# Design review of a nanobody against an archaeal NERD domain-containing protein

Target sequence, possibly a single domain of the full protein: MITTLKHDKYLEDLCESIKDDYDGLWKNVTLFSPKTKRKVAEIDVLAVRDNKYYVYEVKCSYRISKARRQLKKIKRLLPNVSELFFFCGEGNLIEKVV

Starting nanobody (VHH), 117 residues: QLQLVESGGGLVQAGGSMRLSCAASGSVDLKDAGWHRQAPGKQRELVAAILDGMLILDDSVKGRFTISRDNTKNTVYLQMNSLKVEDTAVYYCARRLPRSPRGGSYWGQGTQVTVSS

Backbone model:
């Protein structure tokens, strides 16, 4: 519960800081398999600009290895994503993930 | 020329169901397509989409709305169940989900959905 409140705060902080860079920005996006209809992943922020997709993973602390694993899963599910980013809320920093 | 035609909107009582259709003409590809909605005084928001074969649903409609595609008819559907007054909006079909909301050539004209209490 406390971790969820911090995560939600940092999610909002991120969205406010990047919203003017994008044409569209969606929070807490859930991906579902069309075949099984089951949830397969969650995306903290899905952003769009000029026909390209961008995905951000939000963590409270600098857990970049965990964020990378989650982002790589998203890339496998959505191969047309252009860039993957990690946001560390406590550090207030955005890093591109390769 | 690209044309997307939304249909199926109208007036429905809260708790009811409605199905929206988005048909594309010509050689238009709806592989990546979605439904957005815009309530009065609010920004257009993503409701549901098909992106790279995966389904996306906004948190506010999870469990209530379903998006599907009929490849043989080049048509995308939004099945809306358990409708609430706050679902009242103009619903727009958009091709290639990451298109700018300001790009009129990739949006349909919209269909009004009104949910009465």
């Amino acid at each position: 519960m406390i971790t969820t409140l911090k995560h939600d705060k940092y999610l909002e902080d991120l969205c406010e800081s990047i919203k003017d860079d994008y044409d569209g920005l969606w929070k807490n996006v859930t991906l579902f398999s069309p075949k099984t209809k089951r949830k397969v992943a969650e995306i903290d922020v899905l952003a769009v600009r000029d026909n390209k997709y961008y995905v951000y993973e939000v963590k409270c602390s600098y857990r970049i290895s965990k964020a990378r694993r989650q982002l790589k899963k998203i890339k496998r599910l959505l191969p047309n994503v252009s860039e993957l980013f990690f946001f560390c809320g406590e550090g207030n920093l955005i890093e591109k993930v390769v | 020329q690209l044309q997307l035609v939304e249909s199926g909107g109208g007036l429905v009582q809260a708790g009811g169901s409605m199905r929206l259709s988005c048909a594309a003409s010509g050689s238009v590809d709806l592989k990546d397509a979605g439904w957005h909605r815009q309530a009065p005084g609010k920004q257009r928001e993503l409701v549901a989409a098909i992106l790279d074969g995966m389904l996306i649903l906004d948190d506010s409609v999870k469990g209530r709305f379903t998006i599907s595609r009929d490849n043989t008819k080049n048509t995308v559907y939004l099945q809306m169940n358990s409708l609430k007054v706050e679902d009242t909006a103009v619903y727009y079909c958009a091709r290639r989900l990451p298109r700018s909301p300001r790009g009129g050539s990739y949006w349909g004209q919209g269909t009004q959905v009104t949910v009465s209490s």

The site lies mostly on the target's strands and loops. It offers the hydrophobic side chains of Trp26, Val29, Leu31, Phe32, Pro34, Val40, Leu46, Val48, Tyr53, Leu77 and Leu78, along with the polar Asp23, Lys37, Asp50, Asn51 and Asn80. Residues are numbered sequentially along each chain, without an antibody numbering scheme.

The starting binder meets this surface mainly through CDR2. Its Leu51, Met54, Leu55, Ile56 and Leu57 cover hydrophobic ground, and its Asp52 hydrogen-bonds to target Asn80. Framework Leu46 rests against target Trp26, while CDR3 reaches target Asp23, Val48 and Asn51. All structures and outcomes here are predictions from a model, and none has been verified by experiment.

Round 1. The swap P98I, in CDR3, is predicted to strengthen binding relative to the starting design. Proline lies against target Val48, whereas isoleucine meets target Asn51. Contacts also appear elsewhere: binder Arg96 makes a backbone hydrogen bond to target Tyr53, binder Arg99 bonds to the backbone of target Leu25, and binder Met54 reaches target Pro34. Proline restricts the backbone, so replacing it probably lets the loop settle differently while keeping a hydrophobic side chain. This design becomes the reference.

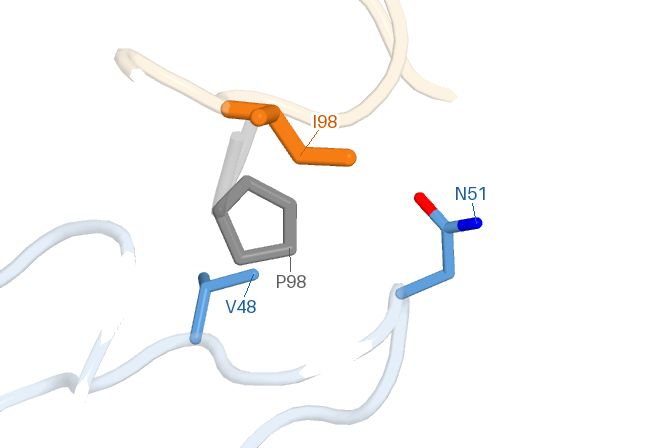
P98I, with the old binder overlaid on the new pose, the old side chain in gray, the new one in orange, and target Val48 and Asn51 in blue. The close-ups each come from a single predicted structure, whose polar contacts are dashed; the text counts only contacts that most of the models share.

Round 2. M54L, in CDR2, is expected to reduce affinity. Both side chains touch target Leu77 and Leu78, but leucine exchanges the contact with target Pro34 for one with Leu31. Since both are hydrophobic, shape is the likely issue: the shorter, branched leucine may not span this patch as methionine does. The reference keeps Met54.

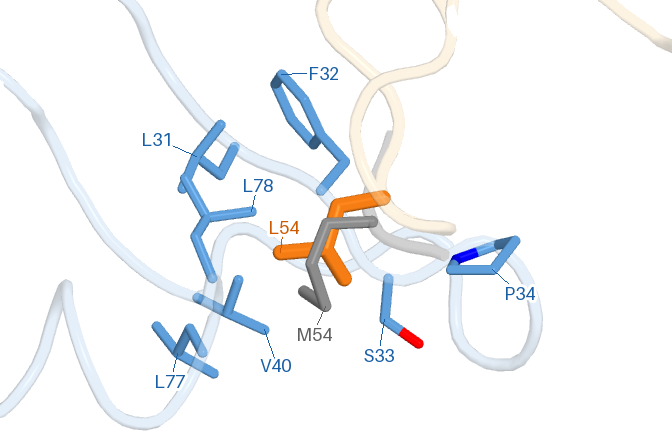
M54L among target Leu31, Pro34, Val40, Leu77 and Leu78.

Round 3. L57I, in CDR2, leaves predicted binding about the same. Either isomer rests against target Phe32, which suggests that this contact is not sensitive to where the side chain branches. Target Tyr53 gains a hydrogen bond from binder Asp32 and loses the one from binder Arg96, possibly an even trade. The swap is not carried forward.

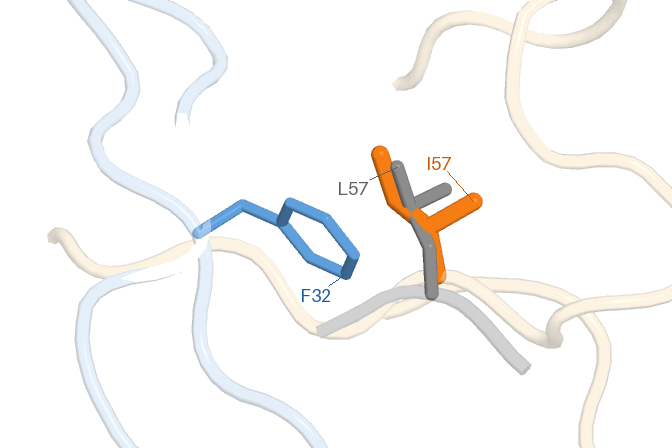
L57I beside target Phe32.

Round 4. M54Y is disfavored by the calculation. Tyrosine keeps target Leu77 and Leu78 and adds Leu31 and Val40, but gives up Pro34. Nearby, binder Asp52 loses its close fit against target Pro79 and Asn80, along with its hydrogen bond to the Asn80 backbone. The rigid ring seems to find room at the expense of another part of CDR2, and the reference stands.

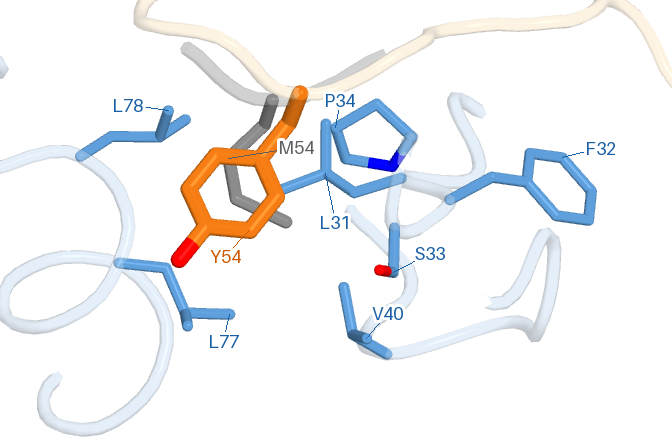
M54Y with target Leu31, Pro34, Val40, Leu77 and Leu78.

Round 5. M54H is predicted to weaken binding sharply. Methionine bridges target Pro34, Leu77 and Leu78, but with histidine the model cannot place the binder reliably, so there are no new contacts to interpret. A polar ring is plausibly a poor match for these nonpolar neighbors. Taken with leucine and tyrosine, the result suggests a need for a flexible, unbranched hydrophobic chain, and Met54 stays.

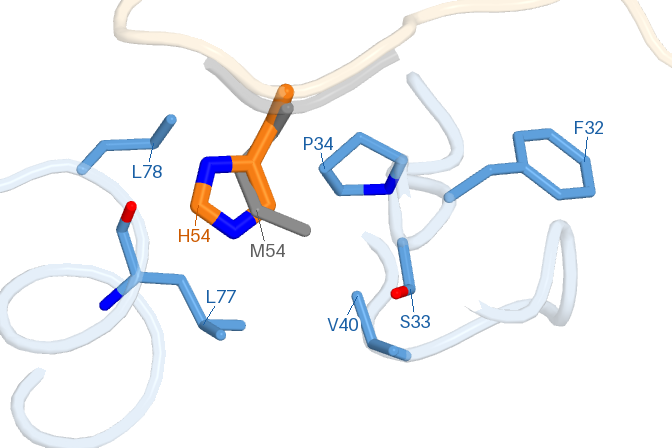
M54H near target Pro34, Val40, Leu77 and Leu78.

Round 6. With L97Y, in CDR3, a large drop in affinity is expected. Leucine lies against target Trp26 in the reference, while tyrosine sits by target Asn51 instead. Binder Arg99 also leaves Trp26, and the backbone hydrogen bond from binder Arg96 to target Tyr53 disappears. The larger, more polar side chain appears to draw the loop off a useful hydrophobic surface. Leu97 is retained.

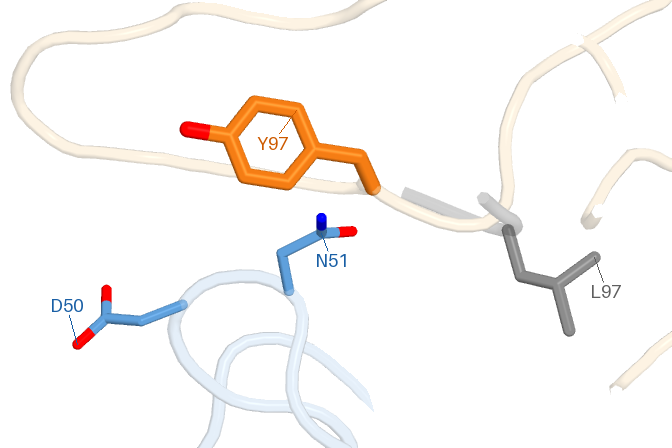
L97Y, with the old binder overlaid on the new pose, near target Asp50 and Asn51.

Round 7. L51Y, in CDR2, is strongly disfavored by the calculation. The leucine nestles against target Tyr53 and Leu78, and the tyrosine variant yields no trustworthy arrangement of the complex. One reasonable inference is that this space accepts an aliphatic side chain but cannot hold a longer ring bearing a hydroxyl group. The reference is unchanged.

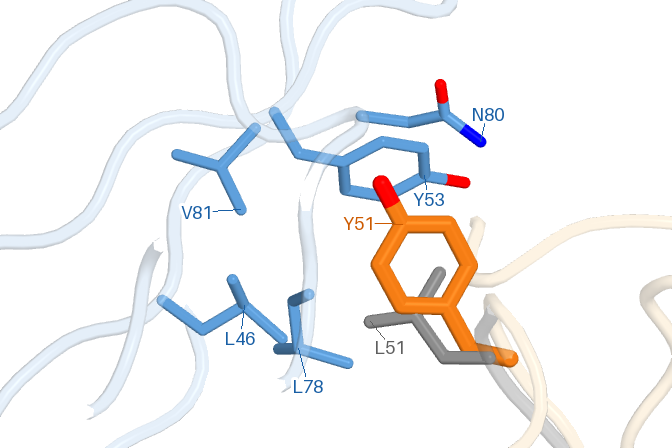
L51Y among target Leu46, Tyr53, Leu78, Asn80 and Val81.

Round 8. I98Y is predicted to weaken binding. Isoleucine touches target Asn51, whereas tyrosine hydrogen-bonds to it and leans on target Val48. Target Tyr53 again switches partners from binder Arg96 to binder Asp32, an exchange that came without a penalty in round 3. The contacts do not explain the loss, though the ring may simply be too bulky for the loop. Ile98 remains.

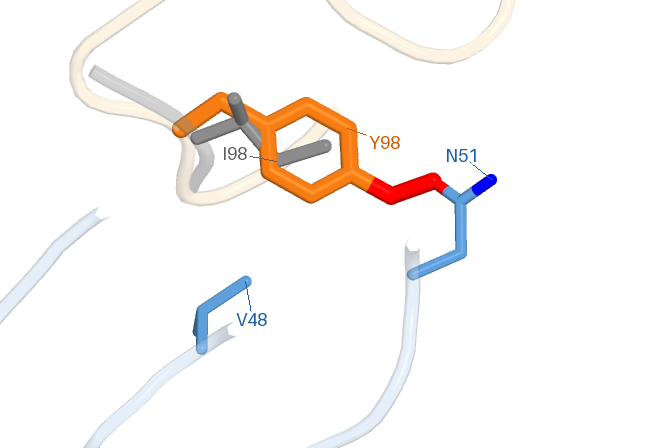
I98Y beside target Val48 and Asn51.

Round 9. G53I, in CDR2, is expected to reduce affinity greatly. Glycine only grazes target Pro34, yet with isoleucine the model finds no dependable binding position. Glycine can adopt backbone angles that are costly for a beta-branched residue, so its role may be to shape the turn between binder Asp52 and Met54. The swap is dropped.

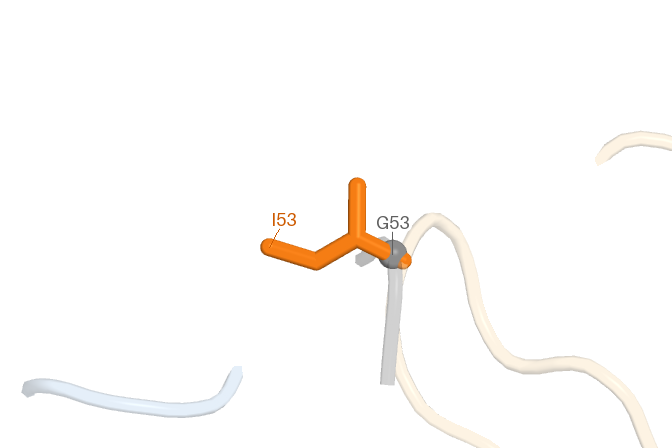
G53I, with no target residue near enough to be shown.

Round 10. For L55F, also in CDR2, the prediction is weaker binding. Phenylalanine preserves the main-chain hydrogen bond with target Phe32 and the contacts with Phe32 and Pro34, and it extends to target Lys37. Binder Met54, however, loses touch with Pro34. The larger ring may crowd this part of the interface in a way that the added contact does not repay. The reference keeps Leu55.

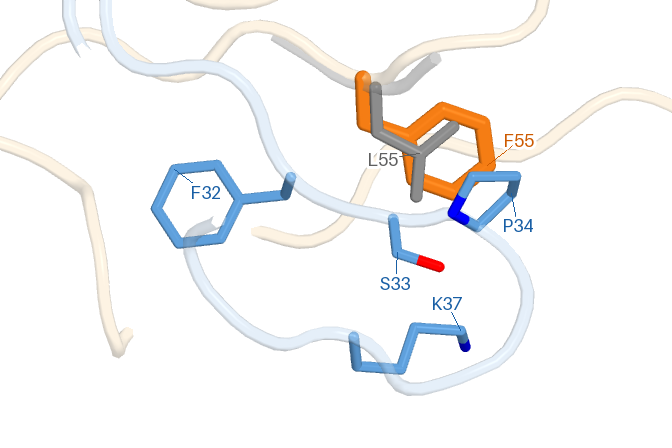
L55F with target Phe32, Ser33, Pro34 and Lys37.

Round 11. R99Y, in CDR3, makes no clear difference to expected affinity. Tyrosine stays against target Trp26 but lacks arginine's hydrogen bond to the backbone of target Leu25, so that bond seems to contribute little. Binder Met54 loses target Pro34 here too, which cautions against blaming that contact alone for the earlier setbacks. The swap is not adopted.

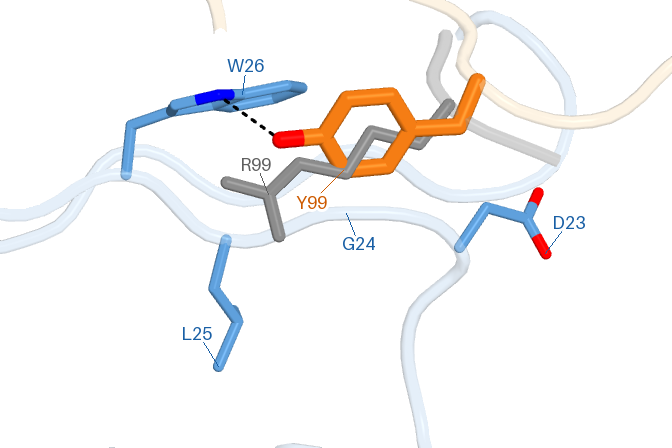
R99Y alongside target Asp23, Gly24, Leu25 and Trp26.

Round 12. L57E is disfavored by the calculation. Glutamate still touches target Phe32 and adds a main-chain hydrogen bond with target Thr30, but framework Lys62 comes away from Phe32 and binder Arg96 loses its bond to target Tyr53. Because isoleucine is tolerated here, the likely cost is placing a charge where a hydrophobic side chain covers the aromatic ring. Leu57 stays.

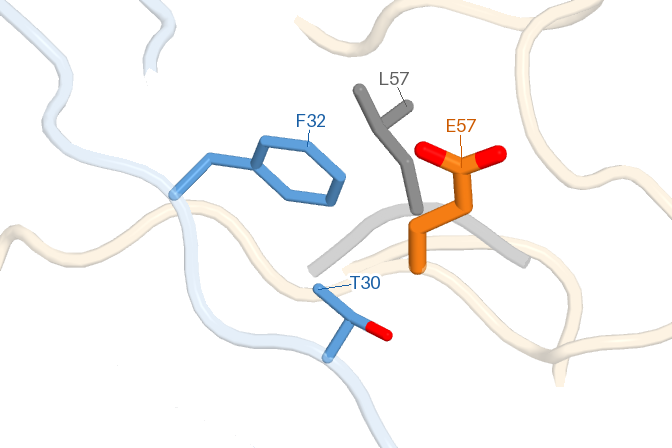
L57E beside target Thr30 and Phe32.

Round 13. S100K, in CDR3, is essentially neutral in the calculation. Serine and lysine both make only glancing contact with target Asp23, and no salt bridge forms. The lysine probably remains in solvent, where a nearby opposite charge offers little. The reference keeps Ser100.

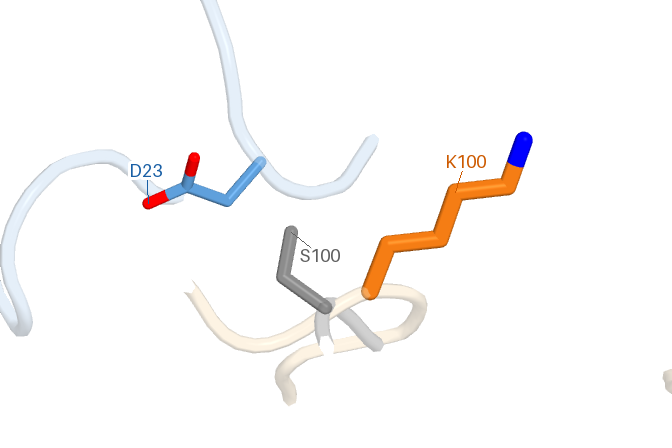
S100K near target Asp23.

Round 14. R96G, in CDR3, is expected to enhance affinity. Arginine contacts target Asn51 and makes a backbone hydrogen bond to target Tyr53, while glycine merely brushes Tyr53. In return, neighboring binder Leu97 gains a contact with target Leu46. Removing a long side chain and freeing the backbone may let that leucine sit deeper on the hydrophobic strands. This design, carrying P98I and R96G, becomes the reference.

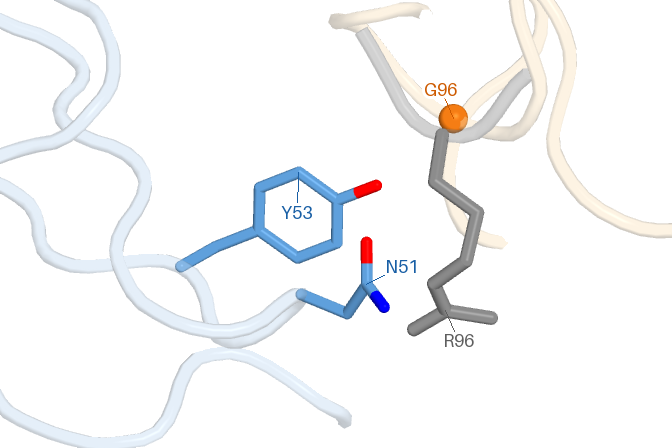
R96G with target Asn51 and Tyr53.

Round 15. D52F, in CDR2, is predicted to weaken binding by a wide margin. Aspartate fits against target Leu78, Pro79 and Asn80, hydrogen-bonding to both the backbone and the side chain of Asn80. Phenylalanine touches target Tyr53, Leu78 and Asn80, but its ring cannot make those bonds. Added hydrophobic contact is apparently no substitute for this polar anchor, and Asp52 is kept.

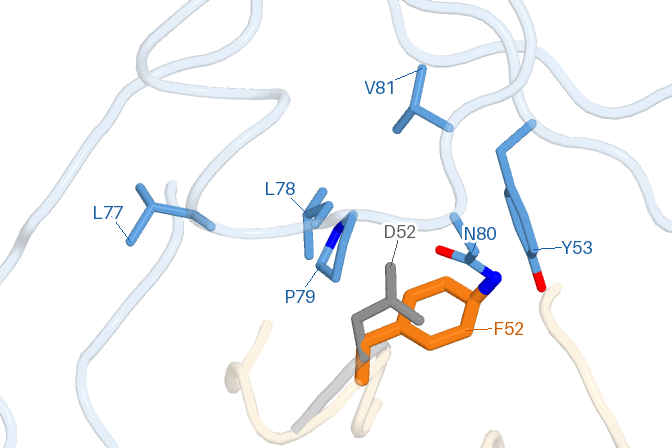
D52F among target Tyr53, Leu78, Pro79 and Asn80.

Round 16. R99P is favored by the calculation. In the current reference, binder Arg99 has no persistent contact with the target, and proline has none either. The gain appears farther along CDR3, where binder Arg102 forms a salt bridge with target Asp50. Proline probably acts indirectly, holding the loop in a shape that presents Arg102 to its partner. The swap is carried forward.

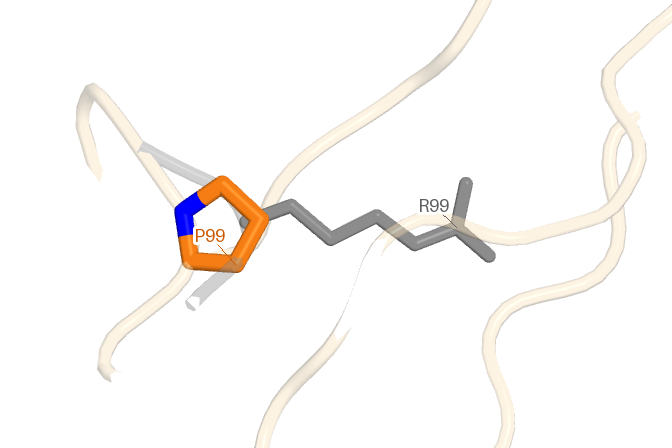
R99P, with no target residue close enough to appear.

The best design combines R96G, P98I and R99P. Its predicted binding is far better than that of the starting nanobody, and its interface is modelled with confidence.

Final sequence: QLQLVESGGGLVQAGGSMRLSCAASGSVDLKDAGWHRQAPGKQRELVAAILDGMLILDDSVKGRFTISRDNTKNTVYLQMNSLKVEDTAVYYCARGLIPSPRGGSYWGQGTQVTVSS

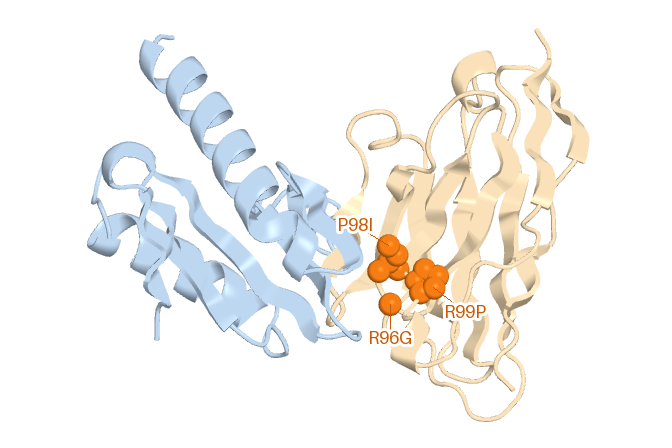
The whole final complex, with the target in pale blue, the binder in pale orange and the side chains that differ from the start as orange spheres.

Against this target, the predictions favor a closely fitted, largely aliphatic CDR2 with a polar anchor. Binder Leu51 meets target Leu46, Tyr53 and Leu78, and binder Asp52 hydrogen-bonds to target Asn80. Glycine is preferred to isoleucine at binder position 53, and the flexible Met54 spans target Pro34, Leu77 and Leu78. Binder Leu55 pairs its backbone with target Phe32, a residue also covered by position 57, where leucine and isoleucine serve about equally. Binder Ile56 on target Val29 and Leu31, framework Leu46 on target Trp26, and framework Lys62 on target Phe32 extend the interface, though these positions are untested.

In CDR3, the predictions favor aliphatic side chains flanked by residues that appear to set the loop's shape. In the final model, binder Leu97 lies against target Trp26, Leu46 and Tyr53, and binder Ile98 against target Asp23, Trp26 and Val48. Gly96 and Pro99 frame this pair, and binder Arg102 supplies a positive charge for target Asp50.

The calculation argues against aromatic replacements at binder positions 51, 52, 54, 55, 97 and 98, branched bulk at 53, and a negative charge at 57. Tyrosine at 99 and lysine at 100 bring no predicted benefit. Across these rounds, the modelled gains seem to come from reshaping CDR3 while leaving the fit of CDR2 intact.